# Mutating a minibinder against a Thermotogae cupin

The target was a cupin from Thermotogae: MKPFIVKNIFEKENKKPYEIPISWNSYGKFVQMSNIETEAEKHKMWTDVYIVLDGEADLTVGEDLLNSKEIEDGEFRGGEITKPITTKLGKGSIVIIPHNFPHKLKTYDVFVQLVIKIKDN

The starting minibinder was: MKKPFSATITKVTSKKKGKNRLIEVEFKININKPGDLTLEDLLEIEEAALKAVDEAKKLGKIN

Computed backbone of the complex, before any changes:
Amino acid sequence: MKPFIVKNIFEKENKKPYEIPISWNSYGKFVQMSNIETEAEKHKMWTDVYIVLDGEADLTVGEDLLNSKEIEDGEFRGGEITKPITTKLGKGSIVIIPHNFPHKLKTYDVFVQLVIKIKDN
Amino acid sequence: MKKPFSATITKVTSKKKGKNRLIEVEFKININKPGDLTLEDLLEIEEAALKAVDEAKKLGKIN
């Protein structure tokens, strides 16, 4: 499954539901960041769903992560994202980033999102 | 049970370095419905998560 961005959920033109596999081990994070550019991250076993609550950020997603370090089983940080595509996120954006797709965020002012993590193995 | 989704806070992290600020509230999500998640399901999960964050703010665990 390739990464994709659903348009603003407050728009009336959502045409079909997004189907995400059920996981018994789902968890989430409420994240507030200011003036932070994250390291590149890749999750072997987790799909990320971002729900943007406030502010704007640049999201970069790619195909592979070069020169990263495995900091925990299946969790990779640092390095370079190959074939990067950068998209601006704002309030109401929903993003689904399947497992194994490297990604990073760059924030400027306050950026607030929910991150739902769904285990894929 | 009436609610298919609930959230319980498991960890709070707050870091400040100059102008850089990170607040991260980790929570467990309980999913009590079968089948694939829909957009409406994501909105309900959002509501459950925000309720947990609001309760943590009232208890002084986050700003």

The site was an exposed strand edge, target S26 to S34, beside a hydrophobic sheet face that included target F30, V49, I51, L53, L114 and I116. The binder's second strand paired with that edge through backbone hydrogen bonds, its helix covered the face, and the connecting loop met target I20.

All structures and binding outcomes here were computed, not measured. Each candidate was made from the best design so far, called the working design. Residues belong to the binder unless marked as the target's.

## Candidate 1: N to L at position 20, E to Y at 24, K to F at 33

Carrying these mutations, the binder was predicted to attach far less firmly. N20 had rested on target I36 and E24 on target K29 and V31, while K33 had no steady partner. The candidate could not be placed reliably, so its contacts offered no explanation.

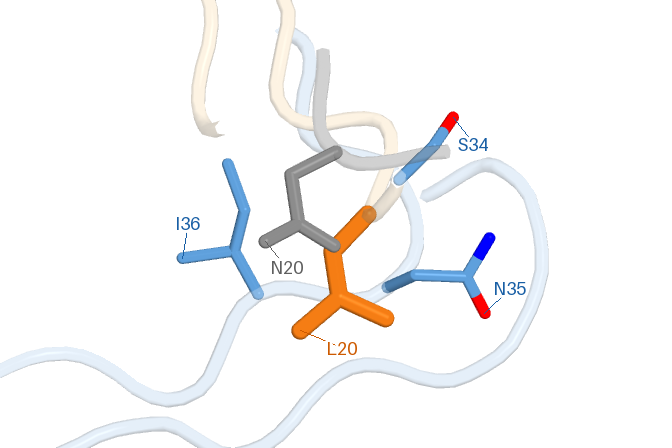
N to L at position 20, overlaid on the earlier pose near target S34, N35 and I36, with the old side chain gray, the new orange and the target blue. Each close-up shows one of several predicted models, with close polar atoms joined by dashes; the text follows the consensus of the predictions, so the two can differ.

## Candidate 2: V to L at position 25, I to S at 29, I to Q at 45

If tested, this candidate would be expected to trail the working design. V25 had touched target F30, I29 target Y27, and both isoleucines target I116. No dependable pose emerged, possibly because two polar side chains made poor cover for target I116.

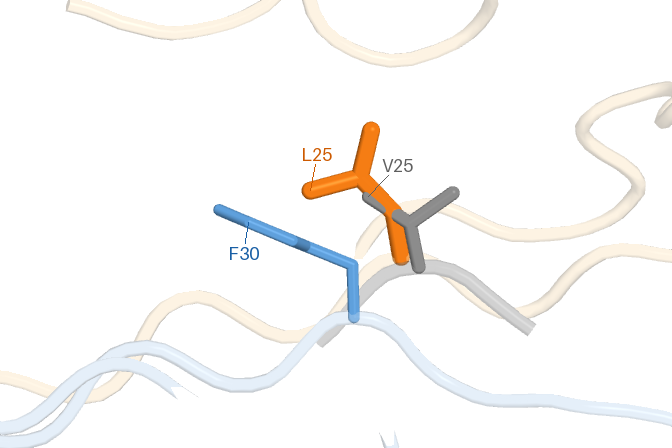
V to L at position 25, beside target F30.

## Candidate 3: L to E at position 22, I to Y at 29

This pair, placed in the working design, shifted predicted binding unfavorably. L22 had lain against target M33, and I29 against target Y27 and I116. A charge and a bulky ring may have fitted those nonpolar patches badly, but the new pose was too uncertain to tell.

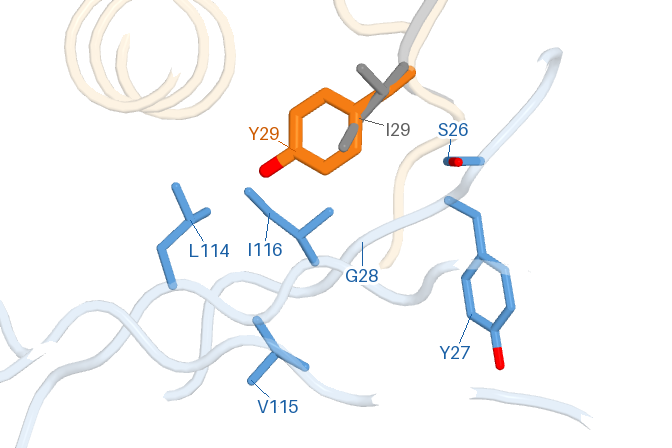
I to Y at position 29, near target S26, Y27 and I116.

## Candidate 4: V to G at position 25, A to K at 49

With these mutations applied, computed binding went down. V25 had met target F30 and A49 target L114, and the candidate found no convincing placement. Glycine could have loosened the strand, or lysine could have crowded the space between helix and sheet.

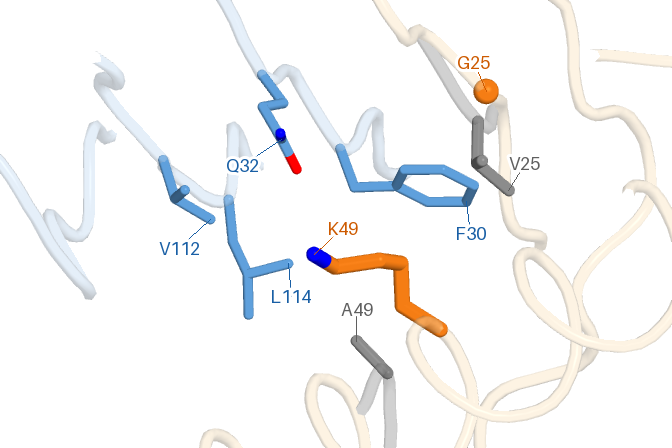
V to G at position 25 and A to K at 49, near target F30 and L114.

## Candidate 5: P to E at position 34, D to V at 36, E to K at 46

Predicted affinity improved after these mutations, and this became the working design. D36 had held a negative charge near target E19, whereas V36 packed against target E19 and I20. K46 kept the glutamate's contacts with target I51, L53 and L114, and E34, like the proline, only grazed target I22.

Nearby, I31 and K33 settled onto target I22 and G35 gained a backbone hydrogen bond to it, although L39 left target I9. Relieving the repulsion plausibly let the loop close in, but no mutation was tested alone.

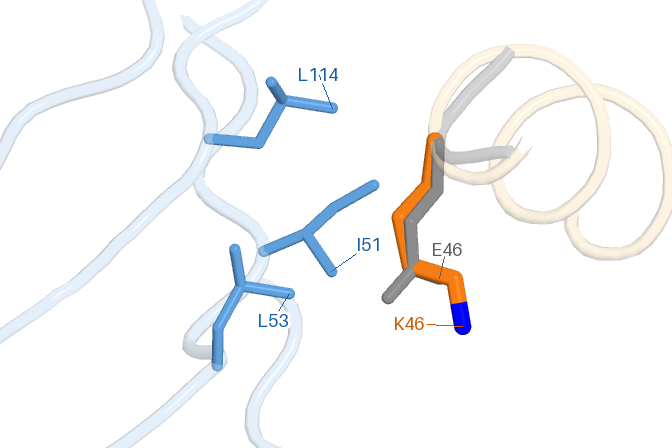
E to K at position 46, with target I51, L53 and L114.

## Candidate 6: R to Q at position 21, E to Q at 24, K to F at 46

With this set, the binder was expected to hold less firmly. Q21 kept the backbone bond to target S34, Q24 traded target V31 for K29, and F46 retained target I51 and L114 but lost L53. K19 gained a hydrogen bond to target S34. These small shifts did not clearly explain the decline.

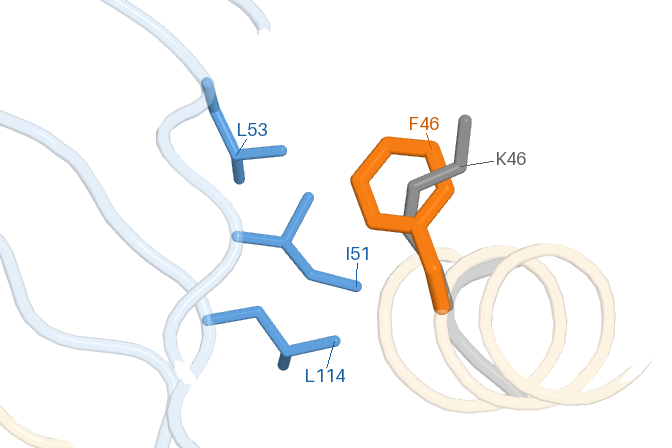
K to F at position 46, with target I51, L53 and L114.

## Candidate 7: N to K at position 20, V to Y at 36

This candidate was predicted to come out about level with the working design and was not kept. K20 lost the asparagine's hydrogen bond to target N35 but lay against target N35 and I36. Y36 added target P21 to the valine's contacts, and L50 reached target L114, without apparent net benefit.

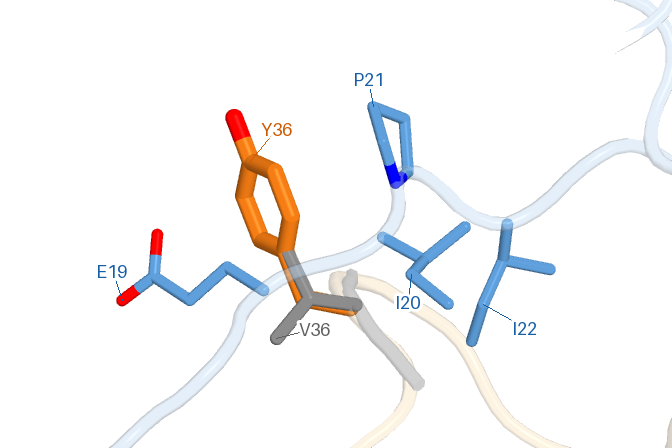
V to Y at position 36, along target E19, I20 and P21.

## Candidate 8: K to Y at position 19, F to D at 27

These mutations shifted modelled binding sharply for the worse. K19 had only brushed target S34 and N35, but F27 had paired with the backbone of target G28 and packed against target G28, K29 and L114. No reliable pose remained. Swapping that ring for a carboxylate, which is costly to bury, seemed the likelier cause.

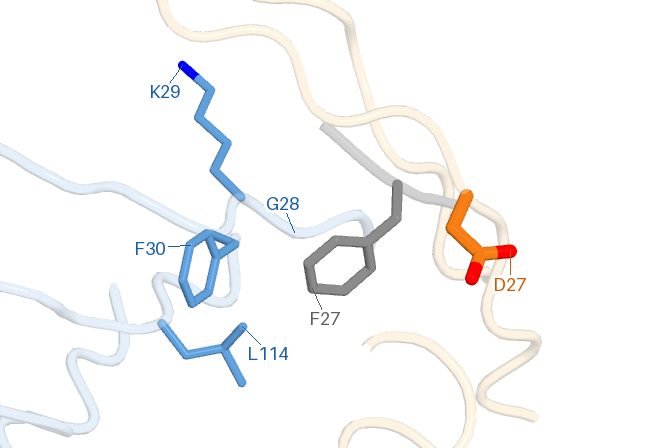
F to D at position 27, overlaid on the earlier pose near target G28, K29 and L114.

## Candidate 9: K to N at position 19, K to L at 46

When this pair was applied, predicted binding stayed roughly flat, and the working design stood. N19 remained peripheral. L46 kept target L53 and L114 and exchanged target I51 for F30, while A49 moved from target L114 to F30 and V25 lost its packing there. Leucine may simply have substituted for the lysine's hydrocarbon stem.

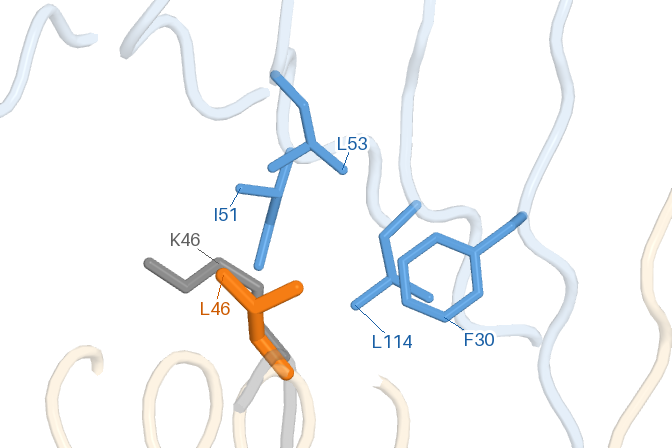
K to L at position 46, among target F30, I51, L53 and L114.

## Candidate 10: F to T at position 27, I to M at 29

Computed affinity was greatly reduced by these mutations. T27 kept the backbone pairing and added a hydrogen bond to target G28, but lost the ring's packing against target G28, K29 and L114. M29 held target Y27 but not I116. The extra bond apparently could not repay the lost hydrophobic contact.

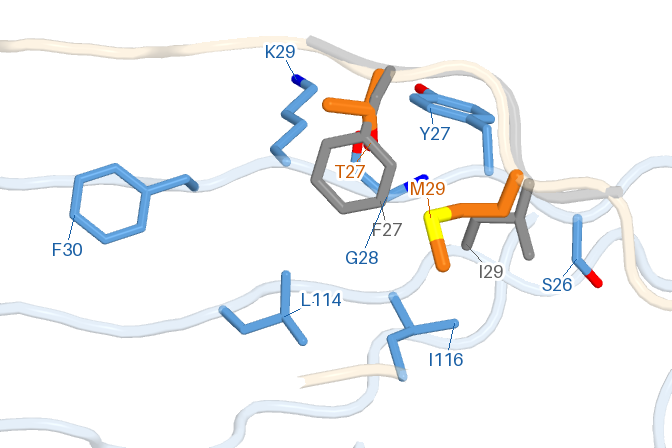
F to T at position 27 and I to M at 29, near target Y27, G28, L114 and I116.

## Candidate 11: E to I at position 26, L to V at 42, L to Y at 43

Bearing these mutations, the binder was predicted to attach less firmly. I26 still met target Y27, and Y43 target I9. V42 touched target I51 instead of I20 and V49, suggesting that the shorter side chain underfilled this hydrophobic patch, though the other mutations may have contributed.

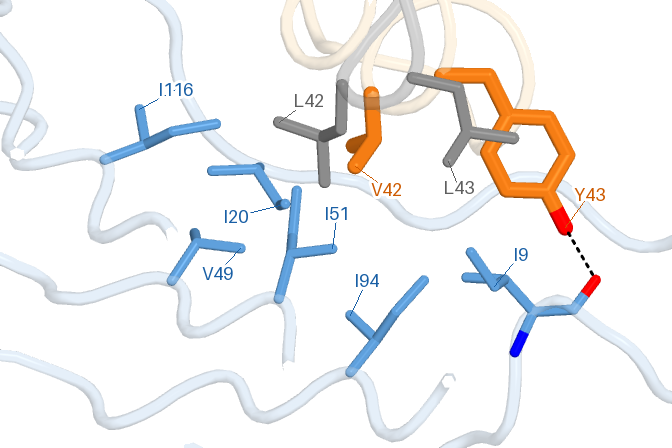
L to V at position 42 and L to Y at 43, near target I9, I20, V49 and I51.

## Candidate 12: I to D at position 23, I to D at 45

In a test, this candidate would be expected to fall far behind the working design. D23 kept the backbone bond to target Q32 and added another hydrogen bond to it. D45 lost the isoleucine's contact with target I116, and L42 shifted there from target V49. A charge facing the nonpolar sheet was probably the greater liability, although aspartate also suits strands poorly.

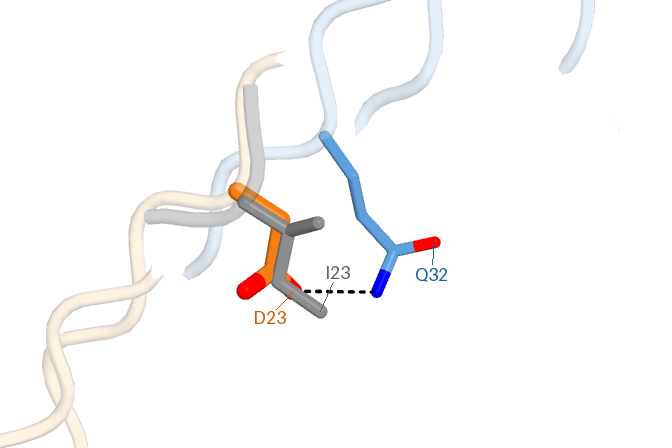
I to D at position 23, beside target Q32.

## Candidate 13: F to D at position 27, I to L at 29

Placed in the working design, this pair moved predicted binding steeply downward. F27 and I29 had covered target L114 and I116 respectively, and the candidate had no trustworthy pose. Since leucine was a conservative replacement, suspicion again fell on the aspartate.

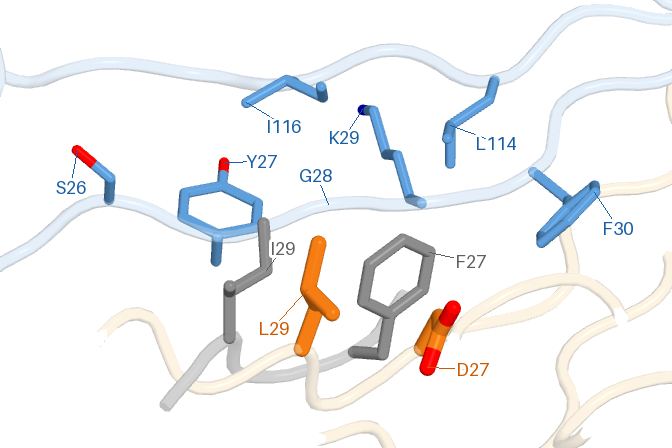
F to D at position 27 and I to L at 29, near target Y27, G28, L114 and I116.

## Candidate 14: V to E at position 25, F to S at 27, L to F at 42

Once these mutations were applied, computed binding fell a long way. V25 had rested on target F30, F27 on target G28, K29 and L114, and L42 on target I20 and V49. With no settled pose, the likely cost of two polar replacements could not be separated from possible crowding by F42.

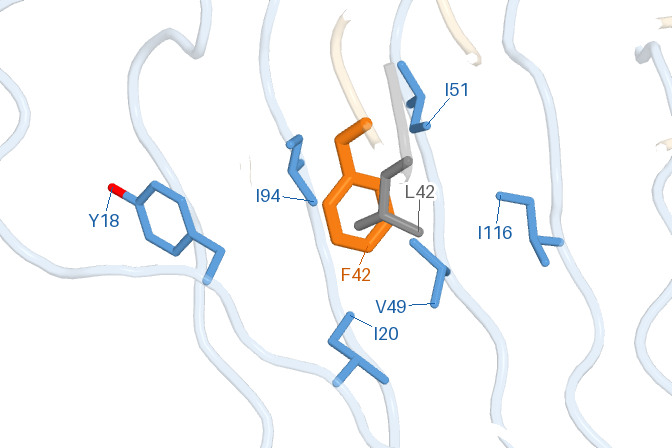
L to F at position 42, among target I20, V49, I51 and I116.

## Candidate 15: L to F at position 22, I to R at 29

Predicted affinity after this pair was much reduced. F22 kept target M33 and added I36, but R29 gave up packing against target Y27 and I116, merely skimming target S26 and I116. Contacts with target I9, I20 and V49 also slipped. Arginine may have unsettled a spot better suited to a nonpolar side chain.

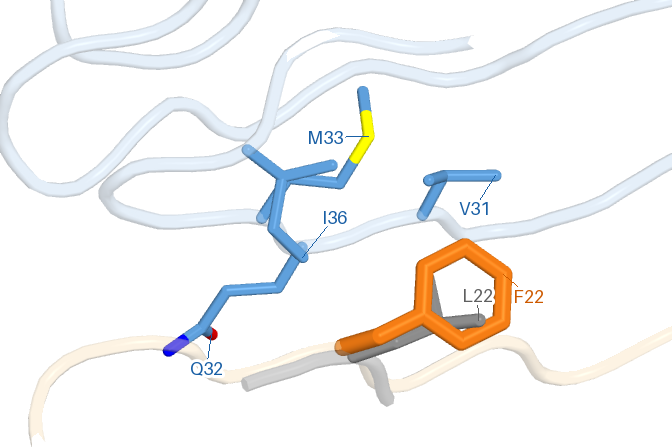
L to F at position 22, near target M33 and I36.

## Candidate 16: N to K at position 20, I to T at 23

Carrying these mutations, the binder was predicted to attach more firmly, and it became the working design. K20 stayed on target I36 without the hydrogen bond to target N35, T23 kept the backbone bond to target Q32, and L43 left target I9. The contacts did not explain the gain. Threonine is polar and favors strands, which may have suited a place beside glutamine.

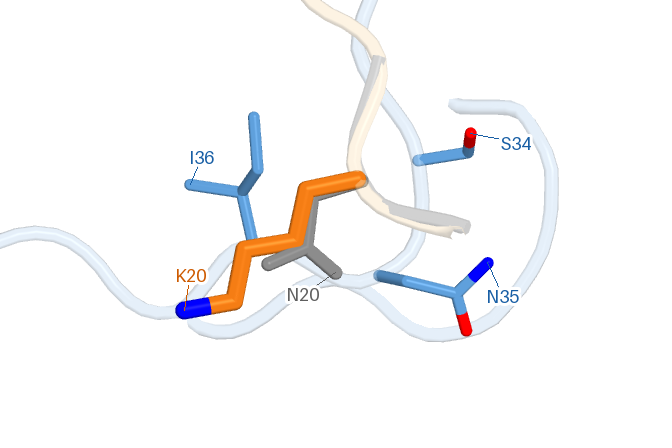
N to K at position 20, near target S34, N35 and I36.

## Candidate 17: V to A at position 25, I to L at 29

This candidate was expected to come out ahead of the working design, and replaced it. A25 preserved both the backbone bond and the packing with target F30, and L29 touched target S26 as well as Y27. F27 now reached target I116 and L39 target P17, while L50 left target F30. Together the mutations may have let the F27 ring seat more fully.

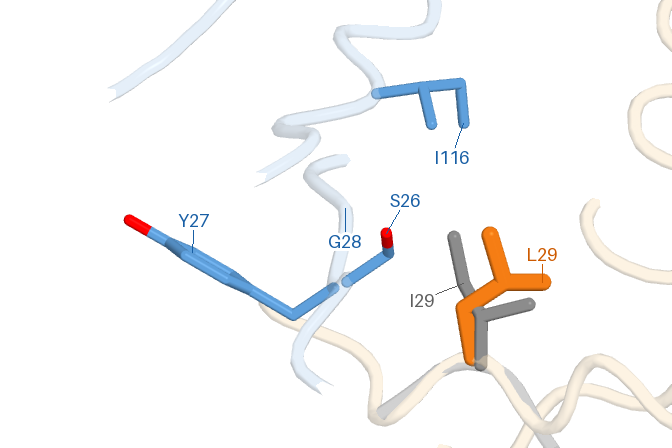
I to L at position 29, with target S26, Y27 and I116.

## Candidate 18: E to F at position 24, L to Y at 29

These aromatic mutations shifted modelled binding unfavorably. F24 touched target K29 as well as V31, and Y29 added a hydrogen bond to target S26 and contact with target I116. However, F27 lost target I116, E26 target Y27, and K19 target N35. The larger rings perhaps gained their contacts at the expense of better ones.

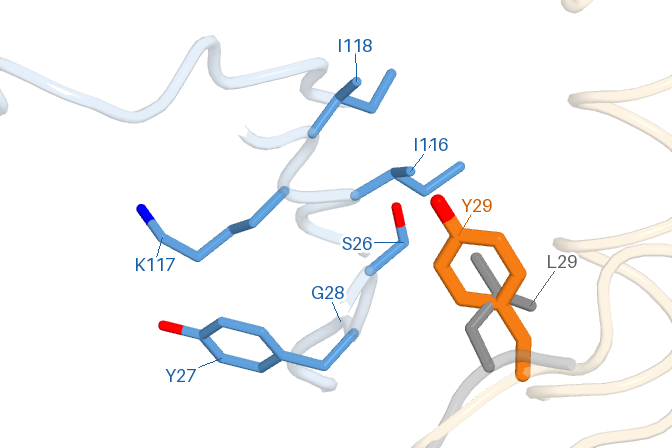
L to Y at position 29, near target S26, Y27 and I116.

## Candidate 19: F to Y at position 27, I to L at 45

With this pair applied, predicted binding went down. Y27 kept most of the phenylalanine's contacts and hydrogen-bonded to the backbone of target V115, but lost target I116, which L45 touched as the isoleucine had. L39 also left target P17. Burying a hydroxyl may have cost more than its bond returned, though L45 could have shared the blame.

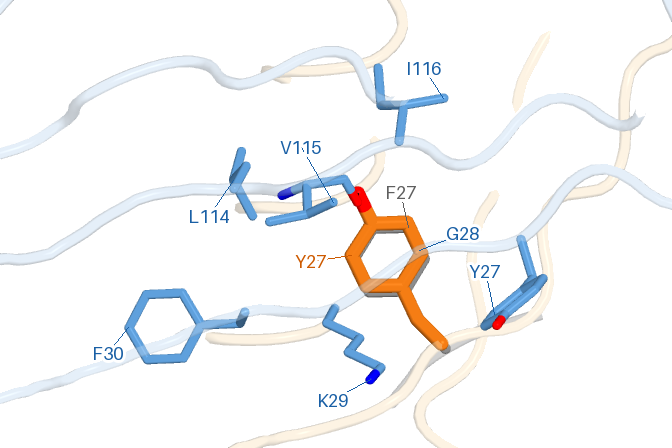
F to Y at position 27, near target G28, L114, V115 and I116.

## The final design and what this target wants

Candidate 17 was the best overall, with far better predicted binding than the start: MKKPFSATITKVTSKKKGKKRLTEAEFKLNINKEGVLTLEDLLEIKEAALKAVDEAKKLGKIN

It carried P to E at position 34, D to V at 36 and E to K at 46, then N to K at 20 and I to T at 23, and finally V to A at 25 and I to L at 29.

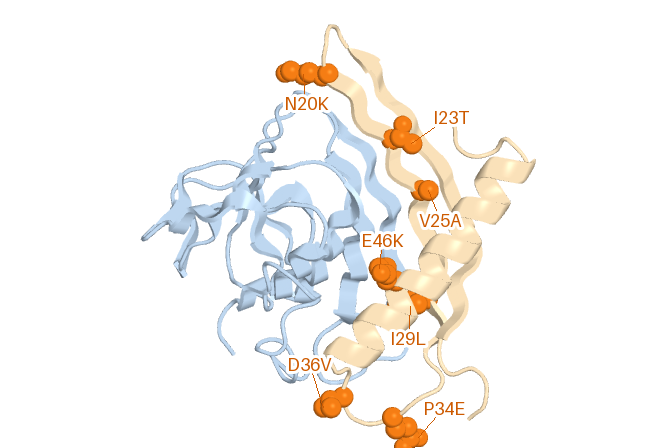
The final complex, with the target pale blue, the binder pale orange and side chains that differ from the start as orange spheres.

The predictions favored a binder strand whose backbone at positions 21, 23, 25 and 27 paired with target S34, Q32, F30 and G28, backed by well-fitted nonpolar side chains. They favored phenylalanine at 27, over target L114 and I116, since every candidate replacing it fared worse. Alanine at 25 with leucine at 29 made its best company.

On the helix, they favored keeping L42, I45 and a small A49 against the hydrophobic sheet, while position 46 accepted lysine or leucine. In the loop, they favored an uncharged side chain such as valine at 36, near target E19.

Because mutations always came in groups, the warnings remain inferences: avoid an acid at 36, polar or charged residues at 27, 29 and 45, tyrosine at 29, and extra hydrogen bonds bought at the price of hydrophobic packing.